# Shaping a minibinder against a DUF1499 domain-containing protein

The target is a bacterial DUF1499 domain-containing protein: MPQRHSLKPCPDSPNCVSSHSHDPRHHIEPLAFSGTIDEAKEKLRTILERQFQAHITTDHDFYLHGEVTSPWFRFIDDIEFLFDAERHLIHVRSASRTGYWDLGVNRKRIERLRKQFADS

The starting minibinder is: SPERDAYFADILENFKDPDDFRREAARNARGELRRLRRDPSPRNRRALEDQRLRVRLIDEFLERKAQ

Structure prediction before any mutation:
Amino acid sequence: MPQRHSLKPCPDSPNCVSSHSHDPRHHIEPLAFSGTIDEAKEKLRTILERQFQAHITTDHDFYLHGEVTSPWFRFIDDIEFLFDAERHLIHVRSASRTGYWDLGVNRKRIERLRKQFADS
Amino acid sequence: SPERDAYFADILENFKDPDDFRREAARNARGELRRLRRDPSPRNRRALEDQRLRVRLIDEFLERKAQ
Repeated sequence: MPQRHSLKPCPDSPNCVSSHSHDPRHHIEPLAFSGTIDEAKEKLRTILERQFQAHITTDHDFYLHGEVTSPWFRFIDDIEFLFDAERHLIHVRSASRTGYWDLGVNRKRIERLRKQFADS
Repeated sequence: SPERDAYFADILENFKDPDDFRREAARNARGELRRLRRDPSPRNRRALEDQRLRVRLIDEFLERKAQ
């Protein structure tokens, strides 16, 4: 079974941020982690599921994908993570599945996640 | 609800002030209408409905915050 090795690129729309993007409109910094990938993945899964209303749909050796939903709306945001063990970084992408503008939600989500991931 | 108010309070921080927040939310809904006109589908119709609901809920949140 093929493993995920890359993040999906961002479309033109402003409702996508990615640490792999070189475009300042989409760029966001990766997360930093310590310890093993397995430890970091479990910590990240726990935060996402408990605090971000995320449902993890894919869990590969170096990759996570989740769907973020809202209790008030039907739209879905995709959130992806790609682990780089050499640099101790987690590359991230957060993007709305539909629509064009996200009111800054995807960027804010990643910055909130960065803080909670670092603090725990 | 407190959870919904916290959600909108968090988003409000992305904007200069509450009027800017209202204007951008309304602009997003108008943009979604234009997308539906270009690509009519049940998925895009539901997206427009959600954007319009979001505008209404933002208005309610801002009215409560102004009290």

Every structure and every effect on binding here is computed, not measured.

## 1. Positions 54 and 61

Suppose we mutate the binder's arginine 54 to leucine and phenylalanine 61 to tyrosine. Is that an upgrade? No, the prediction is a large downgrade.

In the parent, our best design so far, Arg54 on helix 3 lies against target Phe73 and Leu103, while Phe61 makes no consistent contact. The candidate has no reliable placement, so contacts cannot explain the loss.

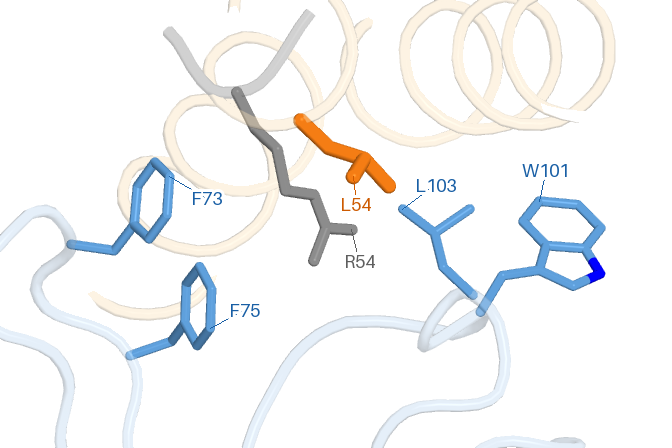
Arginine 54 (gray) to leucine (orange), overlaid on the parent's pose, with target Phe73, Phe75, Trp101 and Leu103 in blue. Throughout, dashed lines are the polar contacts of just the one model drawn; the discussion ignores those that don't recur across predictions.

## 2. Positions 32 and 54

Does glutamate 32 to methionine, with arginine 54 to leucine, help or hurt? It helps predicted binding, and both mutations carry forward.

On helix 2, Glu32 only grazes target Gly99 and Tyr100, whereas Met32 rests against Tyr100. Leu54 keeps target Leu103 and trades Phe73 for Trp101. The binder shifts, bringing its Phe21 and Ala25 onto Trp101 and giving up some helix 1 contacts. Nonpolar side chains plausibly suit this hydrophobic patch, though neither mutation earns the credit alone.

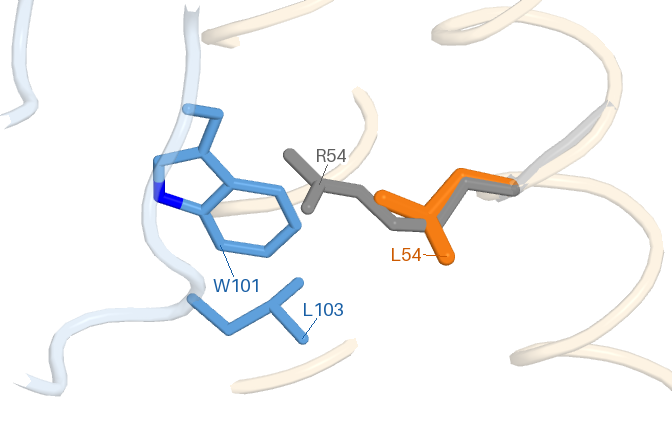
Arginine 54 to leucine beside target Trp101 and Leu103, with the old binder overlaid on the new pose.

## 3. Positions 7 and 35

How would tyrosine 7 to leucine and arginine 35 to glutamine change engagement with the target? Modelled engagement weakens sharply.

The parent's Tyr7, on helix 1, touches target Trp72 and Leu103, and its Arg35, on helix 2, touches target Tyr100. The candidate settles nowhere convincingly, perhaps because smaller side chains cover those rings poorly.

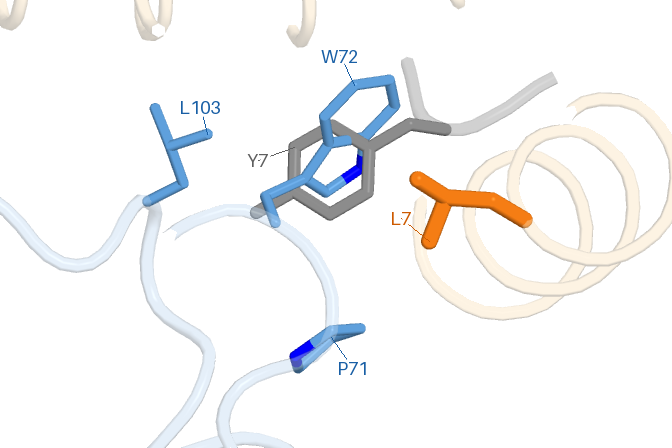
Tyrosine 7 to leucine, with target Pro71, Trp72 and Leu103.

## 4. Positions 7 and 54

Does a candidate with tyrosine 7 to glutamine and leucine 54 to alanine gain or lose affinity? It loses a great deal of predicted affinity.

No dependable complex emerges. Glutamine offers target Trp72 no ring, and alanine probably cannot reach target Trp101 and Leu103 as leucine does. Either could be responsible.

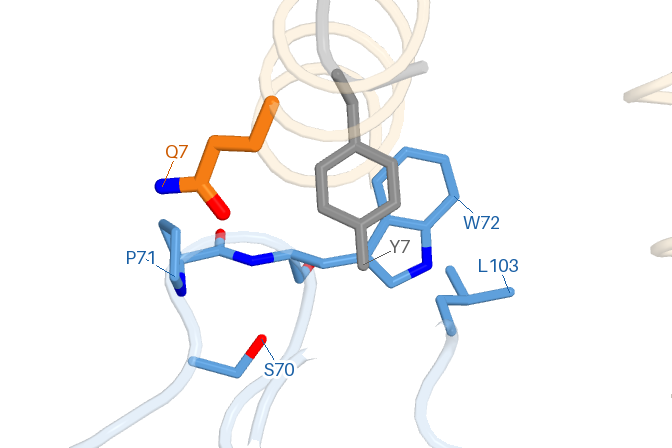
Tyrosine 7 to glutamine, overlaid on the parent's pose near target Ser70, Pro71, Trp72 and Leu103.

## 5. Positions 24 and 32

If we change glutamate 24 to serine and methionine 32 to phenylalanine, do we lose affinity? Yes, computed affinity falls steeply.

On the parent's helix 2, Glu24 leans on target Trp101 and Met32 on target Tyr100. The candidate's placement is uncertain. Serine may be too short, or a rigid ring may not fit where flexible methionine does.

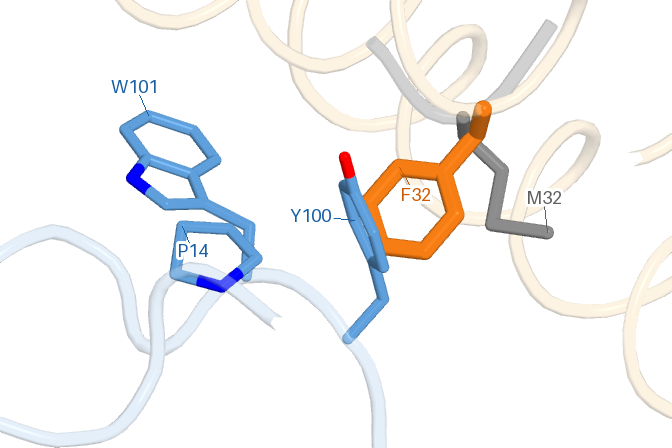
Methionine 32 to phenylalanine, overlaid on the parent's pose near target Pro14, Tyr100 and Trp101.

## 6. Positions 7 and 28

Suppose we try tyrosine 7 to leucine with asparagine 28 to serine. Would that improve binding? No, it is a major predicted downgrade.

Leu7 keeps target Trp72 and exchanges Leu103 for Pro71, while Ser28 on helix 2 retains target Trp101. The binder moves, however: its Asp10 gains a salt bridge to target Lys108, but its Asn14 loses a hydrogen bond to the Leu103 backbone and its Phe15 leaves Leu103. That rearrangement may be the cost.

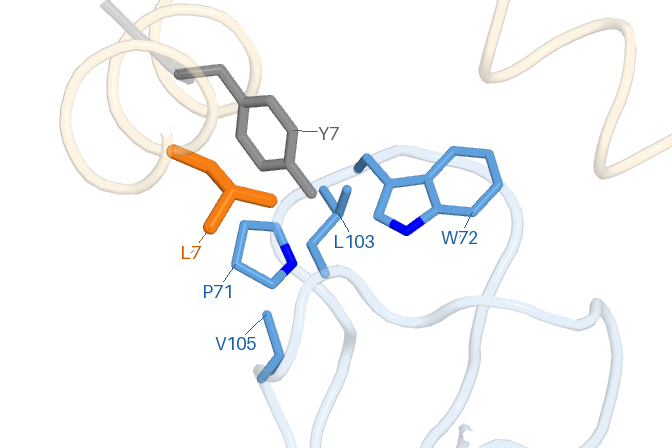
Tyrosine 7 to leucine, with target Pro71, Trp72, Leu103 and Val105.

## 7. Positions 24 and 54

Do glutamate 24 to tryptophan and leucine 54 to valine help or hurt? They hurt predicted binding badly.

Both parent residues touch target Trp101, and the candidate finds no clear docking position. Tryptophan might crowd that ring, while valine is shorter than leucine and less suited to a helix.

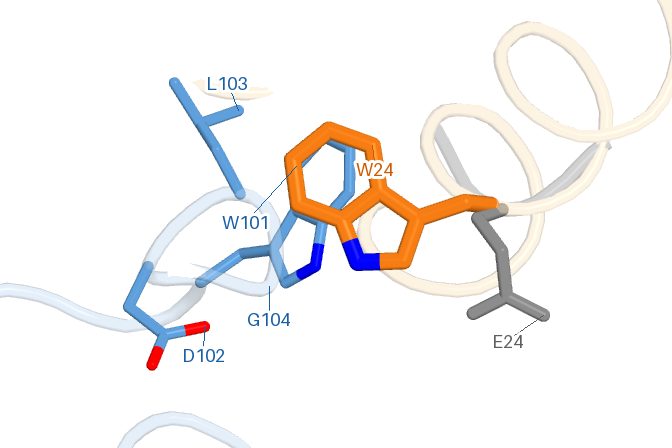
Glutamate 24 to tryptophan, overlaid on the parent's pose near target Trp101, Asp102 and Leu103.

## 8. Positions 11 and 54

What do isoleucine 11 to glycine and leucine 54 to methionine do to engagement? Modelled engagement hardly changes, and the parent stays.

Ile11 on helix 1 sits against target Leu103, which Gly11 merely brushes. Met54 preserves leucine's contacts with target Trp101 and Leu103. The binder's Phe8 and Phe21 now also reach Leu103, possibly making up for the missing side chain.

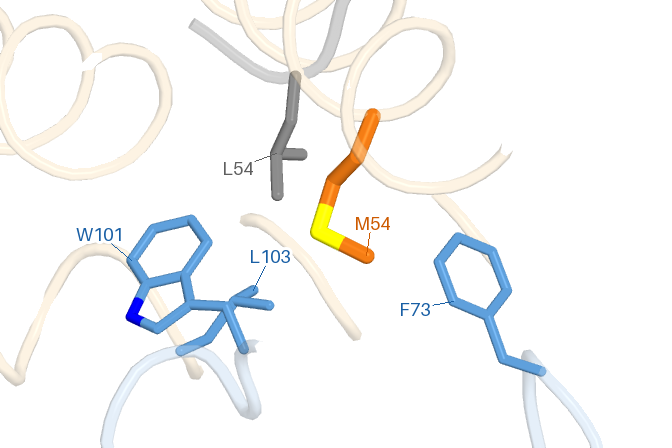
Leucine 54 to methionine, with target Phe73, Trp101 and Leu103.

## 9. Positions 24 and 48

Is affinity gained or lost with glutamate 24 to methionine and leucine 48 to alanine? Neither; predicted affinity is roughly conserved, and we keep the parent.

Met24 meets target Trp101 as glutamate does, suggesting that the charge is dispensable. Position 48, on helix 3, has no lasting contact either way. Elsewhere, gains at target Arg97, Gly99 and Tyr100 accompany losses at Trp101 and Leu103.

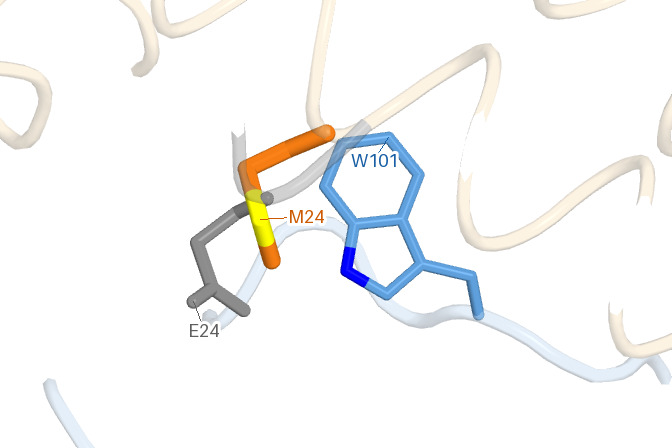
Glutamate 24 to methionine, with target Trp101.

## 10. Positions 24 and 51

If we pair glutamate 24 to methionine with glutamine 51 to tyrosine, do we lose affinity? Yes, expected affinity drops heavily.

The parent's Glu24 touches target Trp101, and its Gln51, on helix 3, touches target Tyr100. The candidate cannot be placed reliably. Since the previous candidate tolerates Met24, suspicion falls on the bulky Tyr51.

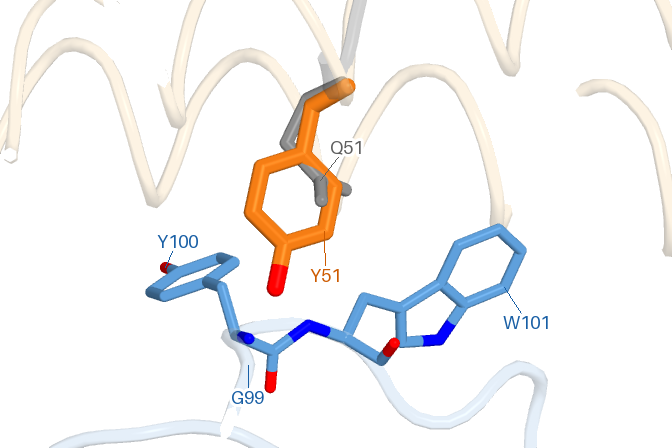
Glutamine 51 to tyrosine, overlaid on the parent's pose near target Gly99, Tyr100 and Trp101.

## 11. Positions 7 and 24

Suppose we change tyrosine 7 to leucine and glutamate 24 to arginine. Is that a step up? No, predicted binding takes a long step down.

The parent's contacts with target Trp72, Leu103 and Trp101 are at stake, and no trustworthy arrangement replaces them. Losing Tyr7 is a recurring suspect, though Arg24 may contribute.

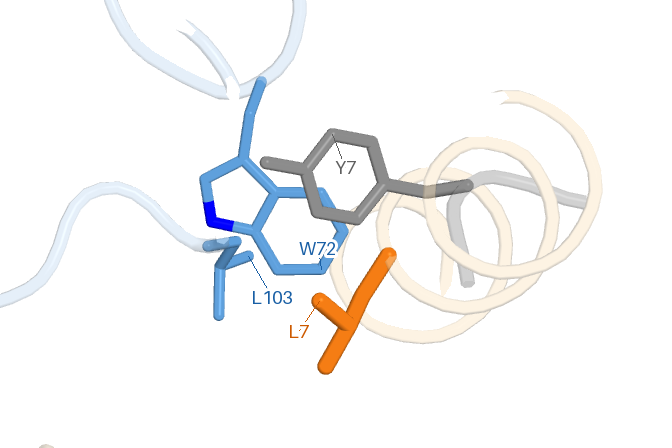
Tyrosine 7 to leucine, overlaid on the parent's pose near target Trp72 and Leu103.

## 12. Positions 15 and 24

Does phenylalanine 15 to tyrosine, with glutamate 24 to arginine, help or hurt? It hurts computed binding severely.

Phe15, in a binder loop, nestles against target Trp101 and Leu103, sharing Trp101 with Glu24. The new contacts are unresolved. Burying a hydroxyl could be costly, as could the longer, positive side chain at 24.

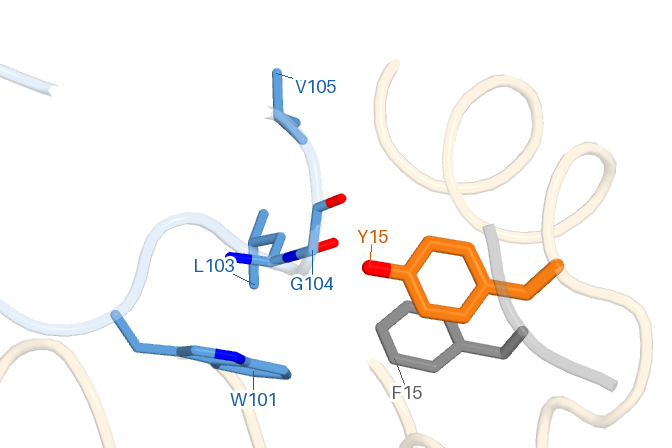
Phenylalanine 15 to tyrosine, overlaid on the parent's pose near target Trp101, Leu103 and Val105.

## 13. Positions 21 and 24

How would phenylalanine 21 to histidine and glutamate 24 to isoleucine alter engagement? They are predicted to weaken it greatly.

Both helix 2 residues border target Trp101 in the parent, and the candidate lacks a well-defined pose. Histidine's more polar ring or isoleucine's branching might spoil the fit.

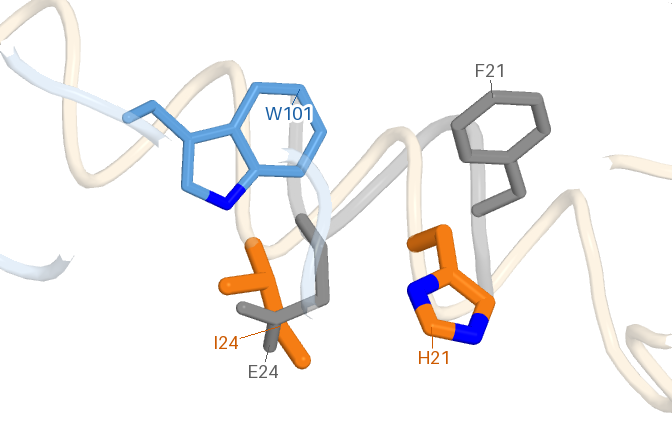
Phenylalanine 21 to histidine and glutamate 24 to isoleucine, overlaid on the parent's pose near target Trp101.

## 14. Positions 11 and 51

Do we gain or lose affinity with isoleucine 11 to aspartate and glutamine 51 to tryptophan? The prediction is a large loss.

With no credible complex, we can only infer why. Aspartate puts a charge where Ile11 meets the target's hydrophobic Leu103, and tryptophan adds bulk where Gln51 meets target Tyr100.

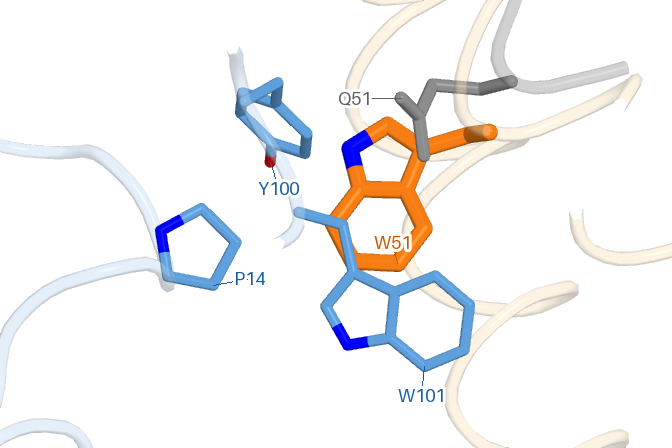
Glutamine 51 to tryptophan, overlaid on the parent's pose near target Pro14, Tyr100 and Trp101.

## 15. Positions 24 and 54

If we mutate glutamate 24 to phenylalanine and leucine 54 to valine, does affinity fall? Yes, modelled affinity falls a long way.

Both new residues still touch target Trp101, but Val54 trades target Leu103 for Phe73. As the binder shifts, its Tyr7 takes over the hydrogen bond to the Leu103 backbone from Asn14, and its Phe15 leaves Trp101. Simply touching Trp101 is apparently not enough.

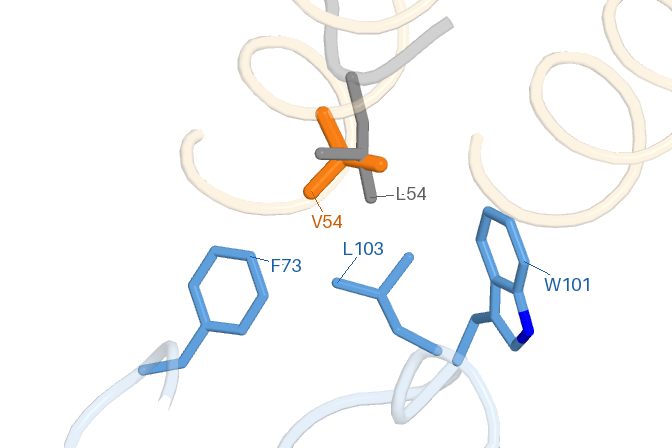
Leucine 54 to valine, with target Phe73, Trp101 and Leu103.

## 16. Positions 35 and 61

Suppose we change arginine 35 to isoleucine and phenylalanine 61 to tyrosine. Is that an upgrade? Yes, a predicted upgrade, and both mutations carry forward.

Ile35 keeps arginine's contact with target Tyr100, plausibly offering the ring a better nonpolar surface. Position 61 still makes no consistent contact, though an indirect contribution is possible. The binder's Asp10 and Glu13 form salt bridges with target Lys108, while its Tyr7, Gln51 and Ile58 each give up a contact.

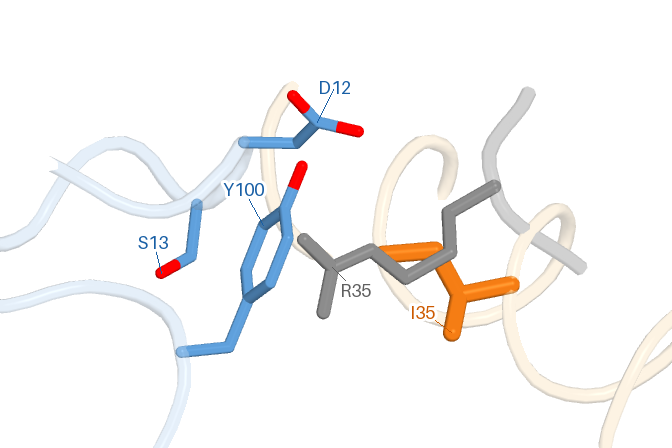
Arginine 35 to isoleucine, with target Asp12, Ser13 and Tyr100.

## 17. Positions 4 and 21

Do arginine 4 to lysine and phenylalanine 21 to isoleucine help or hurt? They hurt predicted binding greatly.

On helix 1, Lys4 lies against target Trp72 just as arginine does. Ile21, however, scarcely reaches target Trp101, which Phe21 rests against, so the missing ring is the likelier cause.

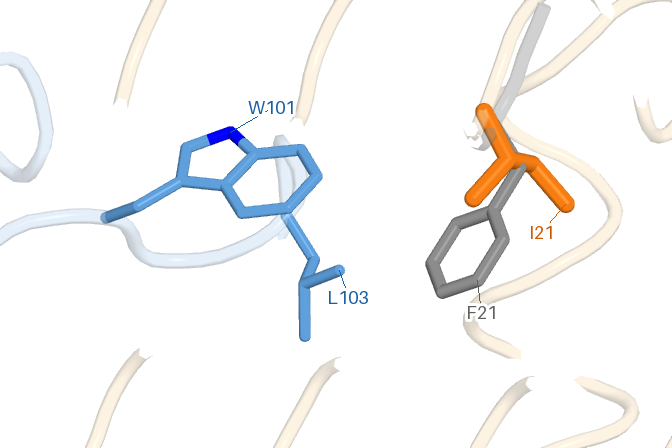
Phenylalanine 21 to isoleucine, with target Trp101 and Leu103.

## What this target wants

The best design is candidate 16, predicted to bind far better than the start: SPERDAYFADILENFKDPDDFRREAARNARGMLRILRRDPSPRNRRALEDQRLLVRLIDEYLERKAQ

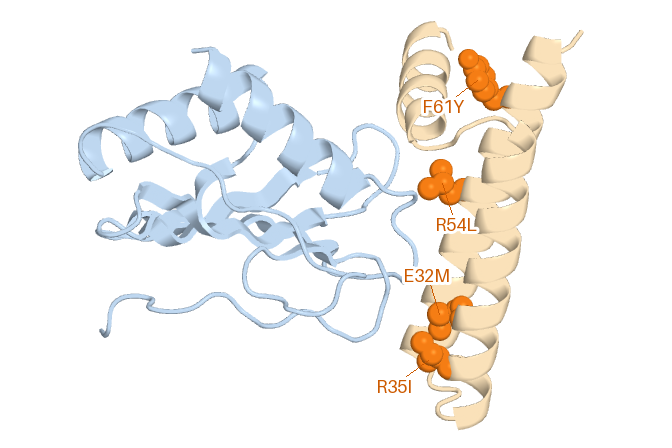
The final complex, with the target pale blue, the binder pale orange and the side chains changed from the start as orange spheres.

It carries Met32, Ile35, Leu54 and Tyr61. The last two fare very poorly as a pair in the starting design, so their effect appears to depend on their surroundings.

The predictions favor nonpolar cover for the target's hydrophobic loops. The binder's Met32 and Ile35 meet target Tyr100, and its Phe15 and Phe21 meet target Trp101. Its Leu54 ends up against target Phe73, Phe75 and Leu103, and methionine also seems acceptable there.

Along helix 1, they favor Tyr7, which hydrogen bonds to target Ser70 and lies against Pro71, Trp72 and Phe73. The binder's Asn14 hydrogen bonds to the target's Leu103 backbone, and its acidic Asp10 and Glu13 pair with target Lys108, with Asp10 also reaching Arg112.

The predictions disfavor removing the ring at binder position 7, replacing Phe15 or Phe21, placing large rings at 24, 32 or 51, putting a charge at 11, and shortening 54. At 24, methionine is the only tolerated replacement among those tried. Because the mutations come in pairs, each of these cautions remains an inference.